# Substitutions in a minibinder against a SUKH superfamily protein

The starting design is a 63-residue minibinder directed at a SUKH superfamily protein from Streptomycetaceae.

Target sequence: MTDLSSIAAFLGRPAPVDDADAYEELEGKWGLRLPEDFKDLTLAYGDQSIAGYLTIFGPELYRDGHPESMREALERSRWIPHPILPSAGGMLHWGHTPYSDQLFLVPRPDGRWTVSAWVLTHAEWIDYELTCVEWLRAALAEEVAAEWLPAWEGNFDLD

Starting design: MIKRKIVDLDIEDFKHLLDLSEFRYKFYSKHFGGKKKFKKHYEEFLKNLKKIKKKLLKKLKRR

Computed backbone of the complex, before any changes:
């Protein structure tokens, strides 16, 4: 039931969702439920890169083990302040850029999952205190992350 | 509210970043039709790594 109309205003109407169980196997393997807004967002727009730059992971990339292949190396990095799922209590790695910037969703005590980013250019960890849908809308609108994401200039092509 | 924390990288962190970055470059090259789409971005990425390396080398020479 996640309202994606604010995202669709930039990225266009998503293809119809035909796999409501897309994350069931992953959730079973990890022993937890992923946030519903994340699952809805990435079923609609994940496994693609916005403007050939910002990659958002979706069911296919998780199934192929792409974020898992980086997990141990990222967890050992001094710039990563939390464990990464499926590590217990970990944050969700959900995207990256060609510049090695990384997107995470950090679970909060109140049950929300909020966006944090590692930004290579400034060697900087950033906590946005926004949900993934809130953050993506704001980033596409250049209200956040404009200092490390490209100026979109109307190019919201999905690859 | 946006909170930011700058991390003071050392030479081992730089080596680790380089390894992770090569993995990511291979992903983008493979999935997005090759280097032409990413040539500009990749060149800027290498420039950023070079800047980080220079800062780390200056830090070591001051010791």
């Amino acid at each position: 039931m996640t309202d994606l109309s604010s995202i669709a205003a930039f990225l266009g109407r998503p293809a119809p969702v035909d796999d409501a169980d897309a994350y069931e196997e992953l959730e079973g393997k990890w022993g937890l439920r992923l946030p519903e807004d994340f699952k809805d967002l990435t079923l609609a727009y994940g496994d693609q890169s916005i403007a050939g730059y910002l990659t958002i992971f979706g069911p296919e990339l998780y199934r192929d083990g792409h974020p898992e292949s980086m997990r141990e190396a990222l967890e050992r990095s001094r710039w990563i302040p939390h464990p990464i799922l499926p590590s217990a209590g970990g944050m969700l790695h959900w995207g990256h850029t060609p510049y090695s910037d990384q997107l995470f969703l950090v679970p909060r005590p109140d049950g929300r999952w909020t966006v944090s980013a590692w930004v290579l250019t400034h060697a900087e960890w950033i906590d946005y205190e926004l949900t993934c849908v809130e953050w993506l809308r704001a980033a596409l609108a250049e209200e956040v992350a404009a200092e490390w994401l490209p100026a979109w200039e109307g190019n919201f092509d999905l690859d | 509210m946006i909170k930011r924390k700058i991390v003071d990288l050392d030479i081992e962190d730089f080596k680790h970043l380089l390894d992770l970055s090569e993995f990511r470059y291979k992903f983008y090259s493979k999935h997005f039709g090759g280097k032409k789409k990413f040539k500009k971005h990749y060149e800027e990425f290498l420039k950023n790594l070079k800047k980080i390396k220079k800062k780390l080398l200056k830090k070591l020479k001051r010791r």

The binder's N-terminal strand pairs with the target backbone at W125 and D127, and the following loop rests on target W79. Its first helix crosses target A73, M70 and H96, while its second lies against target Y99 and L120. All structures and outcomes here are computed predictions, not measurements. Each trial modifies the incumbent, the best design so far, and substitutions always refer to the binder.

## Trial 1: Y28F

Y28F is a predicted loser for binding. In the first helix, binder Y28 packs against target H96, T97 and P98 and hydrogen-bonds with T55, H96 and the Y53 backbone. The variant has no reliable pose. Since phenylalanine lacks only the hydroxyl, that group probably anchors the ring.

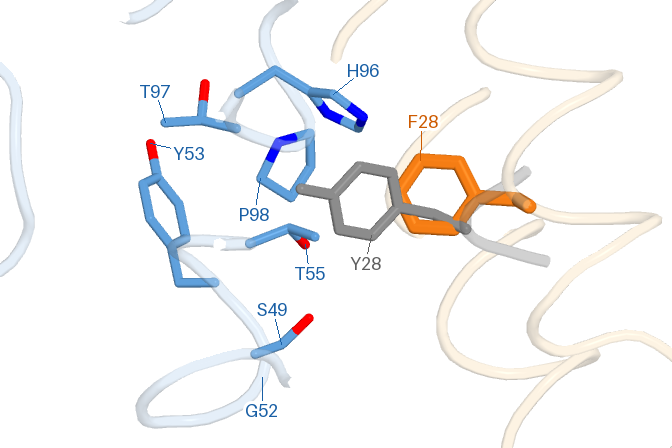
Y28F near target Y53, T55 and H96, with the old side chain gray, the new one orange and target residues blue. Here and below, any dashes link polar atoms that lie close in one sampled model; the discussion ignores those that don't recur across predictions.

## Trial 2: R4Y+L17A+I52G

Predicted affinity worsens with R4Y+L17A+I52G. Binder R4 forms salt bridges with target E124 and E147, L17 covers target W79 and L120, and I52 also meets L120. The variant cannot be placed with confidence. Lost charge and lost hydrophobic bulk are both plausible causes.

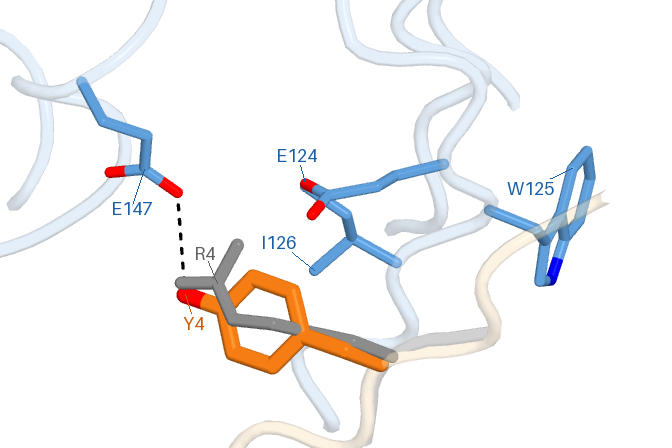
R4Y beside target E124, I126 and E147.

## Trial 3: D13V

The computed effect of D13V on binding is negative. Binder D13, early in the first helix, lies against target R78 and W79 and pairs its charge with the arginine. Valine yields no dependable pose, perhaps because it cannot form that salt bridge and suits a helix poorly.

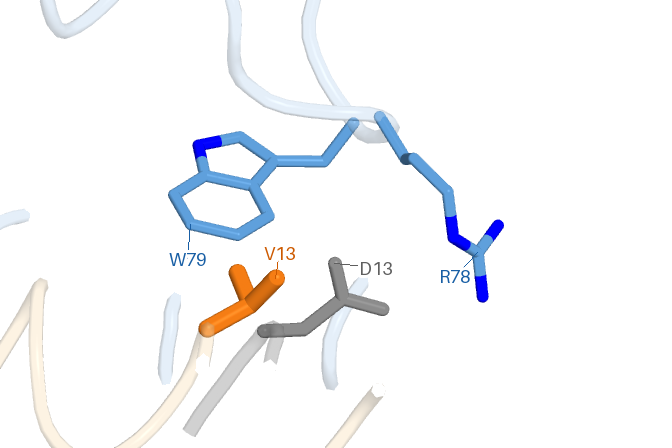
D13V laid onto the earlier design's pose, beside target R78 and W79.

## Trial 4: K3D+R4H+K5N

The modelled interaction suffers with K3D+R4H+K5N, and the pose becomes uncertain. In the incumbent, binder K3 and K5 make backbone hydrogen bonds with target D127 and W125, on either side of R4. The substitutions strip positive charge from a strand facing acidic residues, and aspartate and asparagine are poor strand formers; either could matter.

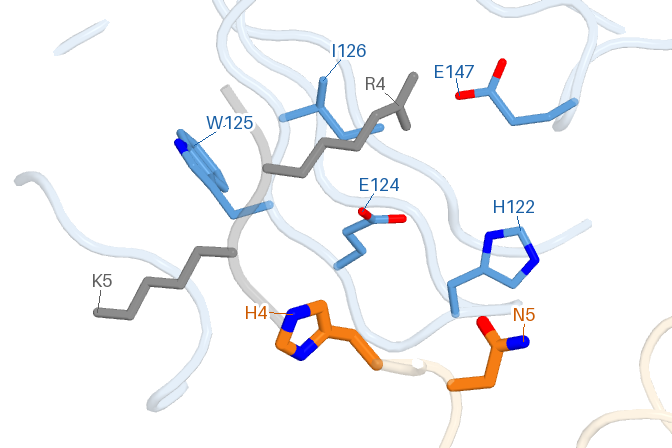
R4H and K5N laid onto the earlier design's pose, near target E124, W125 and E147.

## Trial 5: D19E+H31K+F45H

The D19E+H31K+F45H mutant is expected to bind more avidly than the incumbent, and replaces it. Neither binder D19 nor H31, both in the first helix, has a steady target contact. The longer E19 reaches target R76 in a salt bridge, and K31 hydrogen-bonds to the target D159 backbone.

In the second helix, H45 keeps the contact of F45 with target Y99 but gives up L120. Binder L20 also gains target L74. The new polar links may explain the gain, although no substitution is isolated.

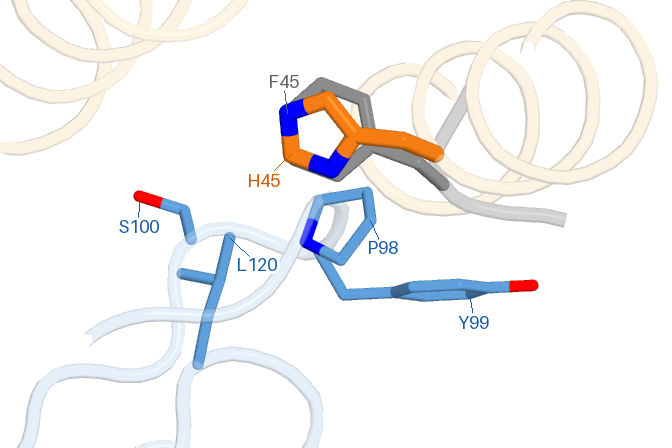
F45H near target Y99 and L120.

## Trial 6: F32M

F32M counts as a loser for predicted binding. Binder F32, late in the first helix, rests against target S49 and D159. With methionine, no trustworthy pose emerges, suggesting that a flexible chain substitutes poorly for the flat ring.

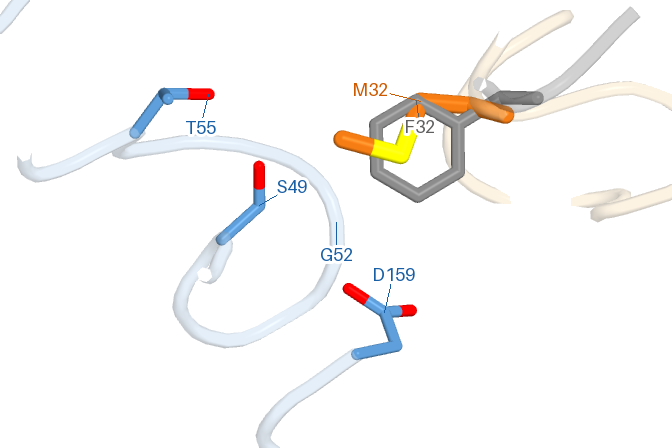
F32M beside target S49, G52 and D159.

## Trial 7: L20Y+K37R+E44I

With L20Y+K37R+E44I, predicted affinity worsens sharply. Binder L20 sits against target L74; in the second helix, K37 forms a salt bridge with target D159 and E44 hydrogen-bonds to target Y99. The variant's placement is unresolved. Tyrosine may crowd the target helix and isoleucine cannot supply the hydrogen bond, whereas arginine at least preserves the charge.

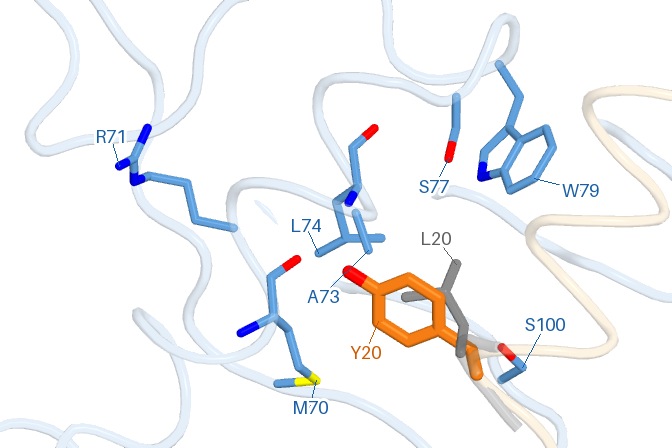
L20Y laid onto the earlier design's pose, near target M70, A73 and L74.

## Trial 8: D8E+K35Y+K37M

D8E+K35Y+K37M has a negative effect on modelled binding. Binder E8 retains the backbone hydrogen bond of D8 to target R78. In the loop between the helices, Y35 packs against target D159, which K35 only grazes. M37 forfeits the salt bridge to D159 and merely brushes target Y53. Binder H45 gains a hydrogen bond to target S100, but the additions apparently fail to offset the lost charge pair.

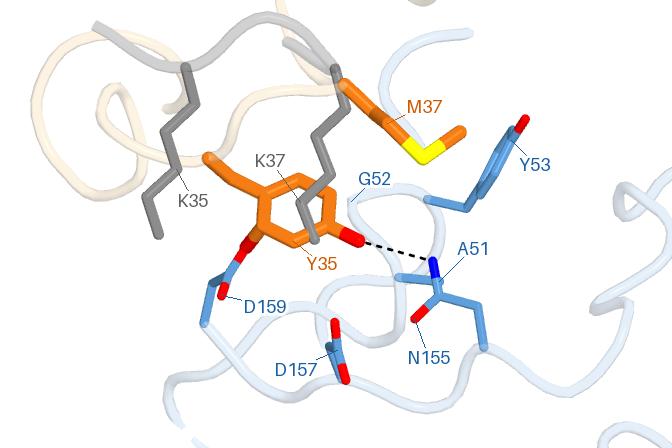
K35Y and K37M near target Y53 and D159, with the old binder laid onto the new pose.

## Trial 9: I2R

The predicted interaction suffers with I2R. Binder I2, just ahead of the strand, lies against target Y128, and the variant gives no credible pose. A compact hydrophobic side chain probably suits this aromatic surface better than a long, charged one.

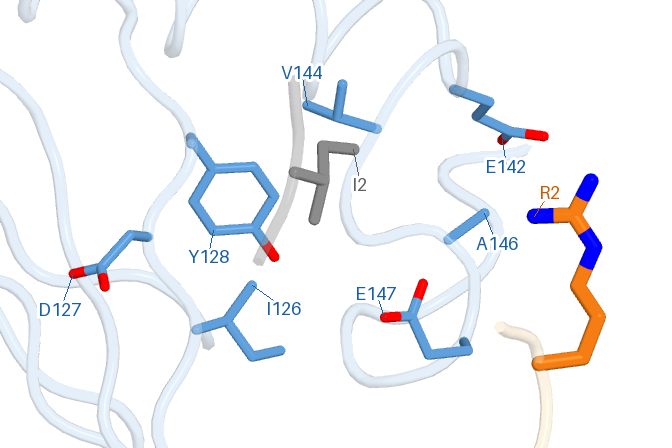
I2R laid onto the earlier design's pose, near target I126 and Y128.

## Trial 10: F23M+R24I

The F23M+R24I mutant is predicted to bind far more avidly and becomes the incumbent. Midway along the first helix, M23 keeps target M70 but drops the contact of F23 with S69. Binder R24 touches and hydrogen-bonds to target S100; I24 gives up that bond but packs against M70, H96, P98 and S100.

Binder D10 also gains a salt bridge with target R78. Nonpolar filling of this largely hydrophobic patch is a likely explanation, though the pair shares the credit.

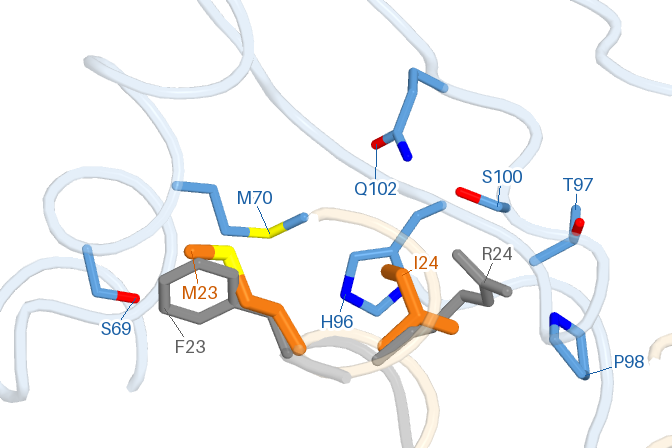
R24I and F23M near target M70, H96, P98 and S100.

## Trial 11: H16E

H16E is a predicted winner for binding and is carried forward. Binder H16, in the first helix, packs against target R76 and W79. Glutamate keeps the W79 contact and forms a salt bridge with R76. This single substitution suggests that the target's basic patch rewards negative charge.

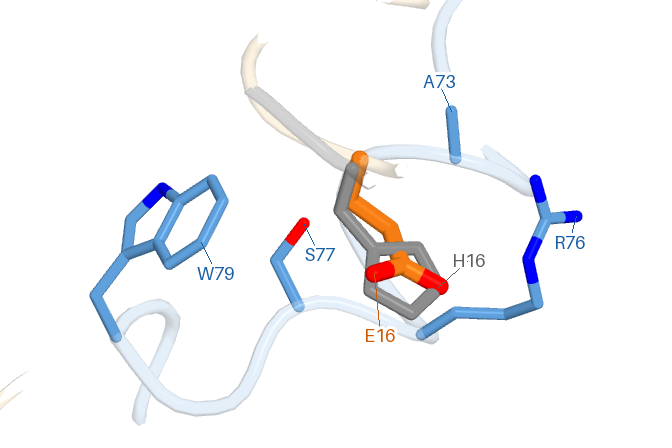
H16E beside target R76 and W79.

## Trial 12: L17A+H41Y

Computed affinity worsens with L17A+H41Y. Binder A17 still touches target L120 but no longer reaches W79, and binder I52 loses L120. In the second helix, Y41 keeps the packing of H41 against target Y53 and Y99 and adds P98, but lacks the hydrogen bond to Y99. Thinner hydrophobic packing may be responsible, though the tyrosine cannot be excluded.

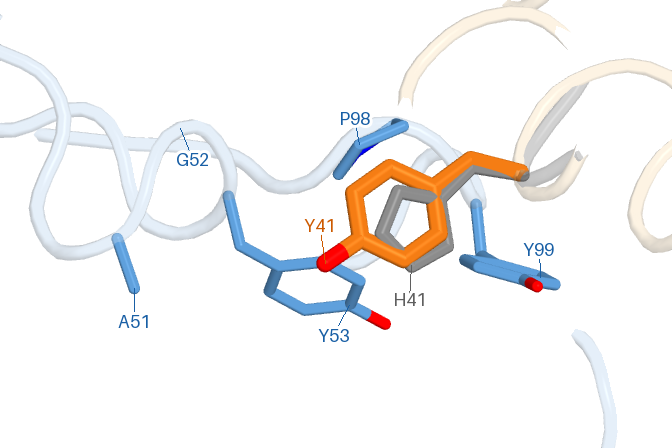
H41Y near target Y53, P98 and Y99.

## Trial 13: I2R+I52S

The predicted effect of I2R+I52S on binding is negative. Binder I2 and I52 cover target Y128 and L120, respectively, and neither replacement holds a steady contact. The pose shifts: binder K3 loses its backbone pairing with target D127, and R4 leaves target E124 for Y53 and Y99. The two isoleucines may help hold the binder in register.

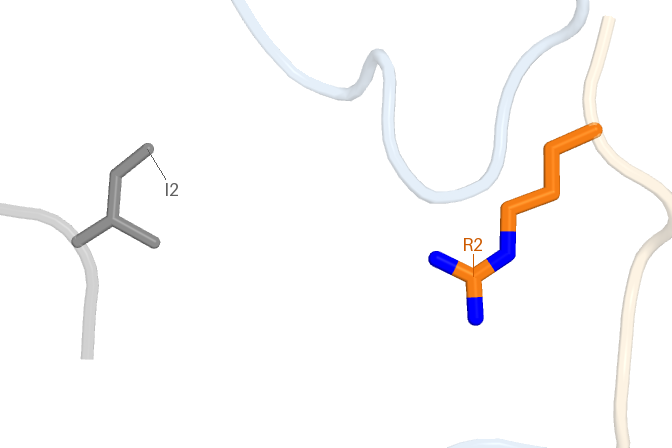
I2R with the old binder laid onto the new pose, where no target residue is close enough to be drawn.

## Trial 14: I6M+L17M

The modelled interaction is essentially unaffected by I6M+L17M, so the incumbent stays. On the strand, binder M6 packs against target E124, which I6 only skims. M17 preserves both leucine contacts, target W79 and L120, suggesting that a similarly sized hydrophobic residue suffices.

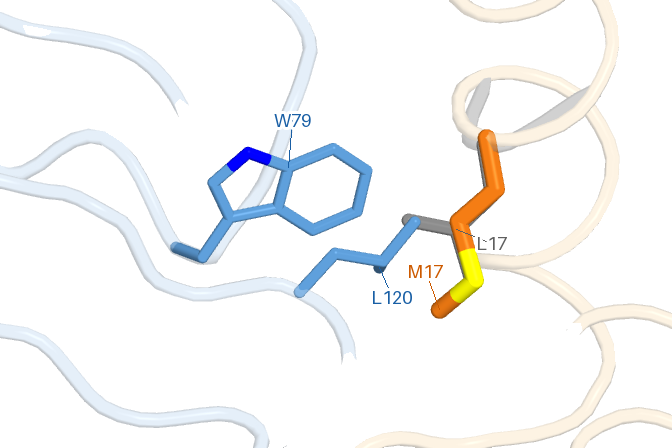
L17M beside target W79 and L120.

## Trial 15: K5L+H41W

The K5L+H41W mutant is expected to bind about as well as the incumbent, and is not adopted. Binder L5 keeps the backbone hydrogen bond to target W125, which needs no lysine side chain. W41 loses the hydrogen bond to target Y99 but adds G52 and P98 to its packing. Broader contact may compensate for the missing bond.

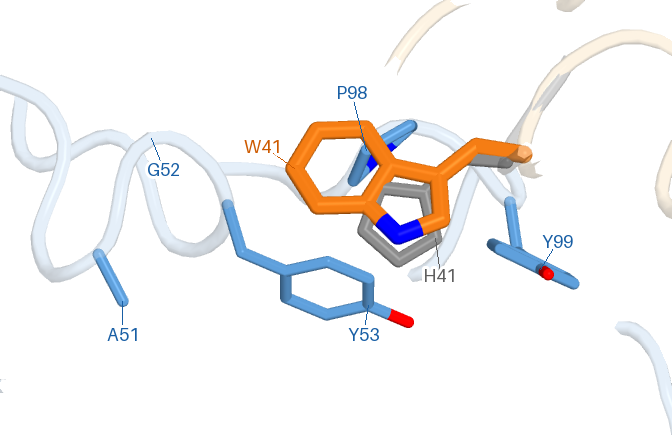
H41W near target G52, Y53, P98 and Y99.

## Trial 16: R4K+E16F

R4K+E16F is a heavy loser for predicted binding. Binder K4 lacks the arginine's salt bridges to target E124 and E147. The strand slips by one residue, so binder I2 and K4 take over the backbone pairing from K3 and K5. F16 lies against target A73 and R76, losing the salt bridge and the W79 contact. Disruption at both charged sites probably contributes.

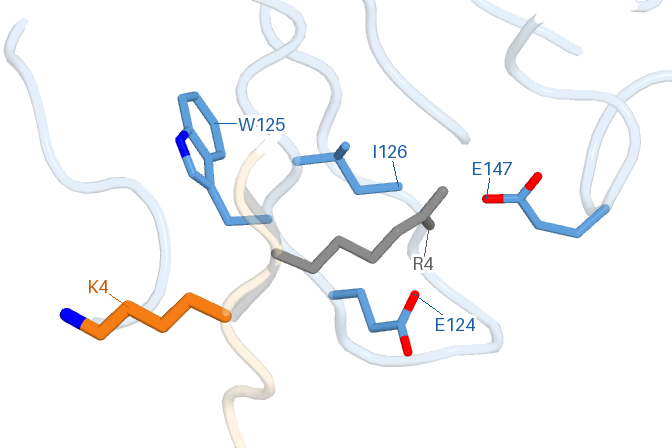
R4K near target E124, W125 and E147.

## The final design

The best design carries H16E+D19E+F23M+R24I+H31K+F45H. It is predicted to bind far better than the start, with a confidently modelled interface.

Final design: MIKRKIVDLDIEDFKELLELSEMIYKFYSKKFGGKKKFKKHYEEHLKNLKKIKKKLLKKLKRR

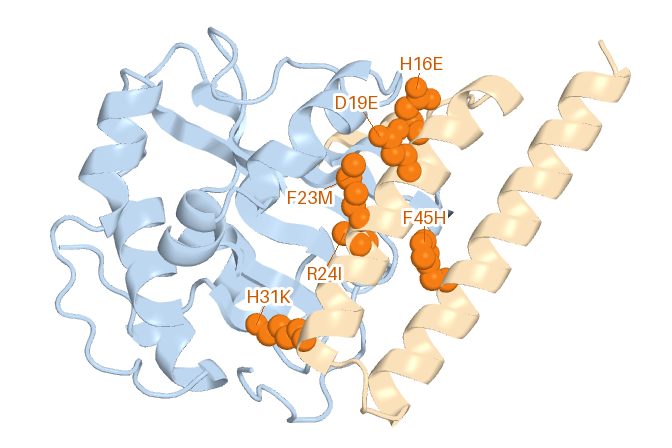
The final complex, with the target pale blue, the binder pale orange and side chains that differ from the start as orange spheres.

## What the predictions favor

The predictions favor a binder strand paired with target W125 and D127, with I2 against target Y128 and R4 facing target E124 and E147. Acidic residues at binder positions 10, 13, 16 and 19 complement target R76 and R78. Medium-sized hydrophobic side chains suit positions 17, 20, 23, 24 and 52, covering target W79, L120, L74 and M70. Binder Y28 appears to need its hydroxyl and F32 its ring, while K31 hydrogen-bonds to the target D159 backbone. Positions 5, 6 and 41 seem more tolerant.

Y28F, D13V, F32M and I2R are each disfavored alone. Replacing R4 or K37, shrinking L17 or I52, and placing large aromatics at 16 or 20 also appear best avoided, although that evidence comes only from combined substitutions.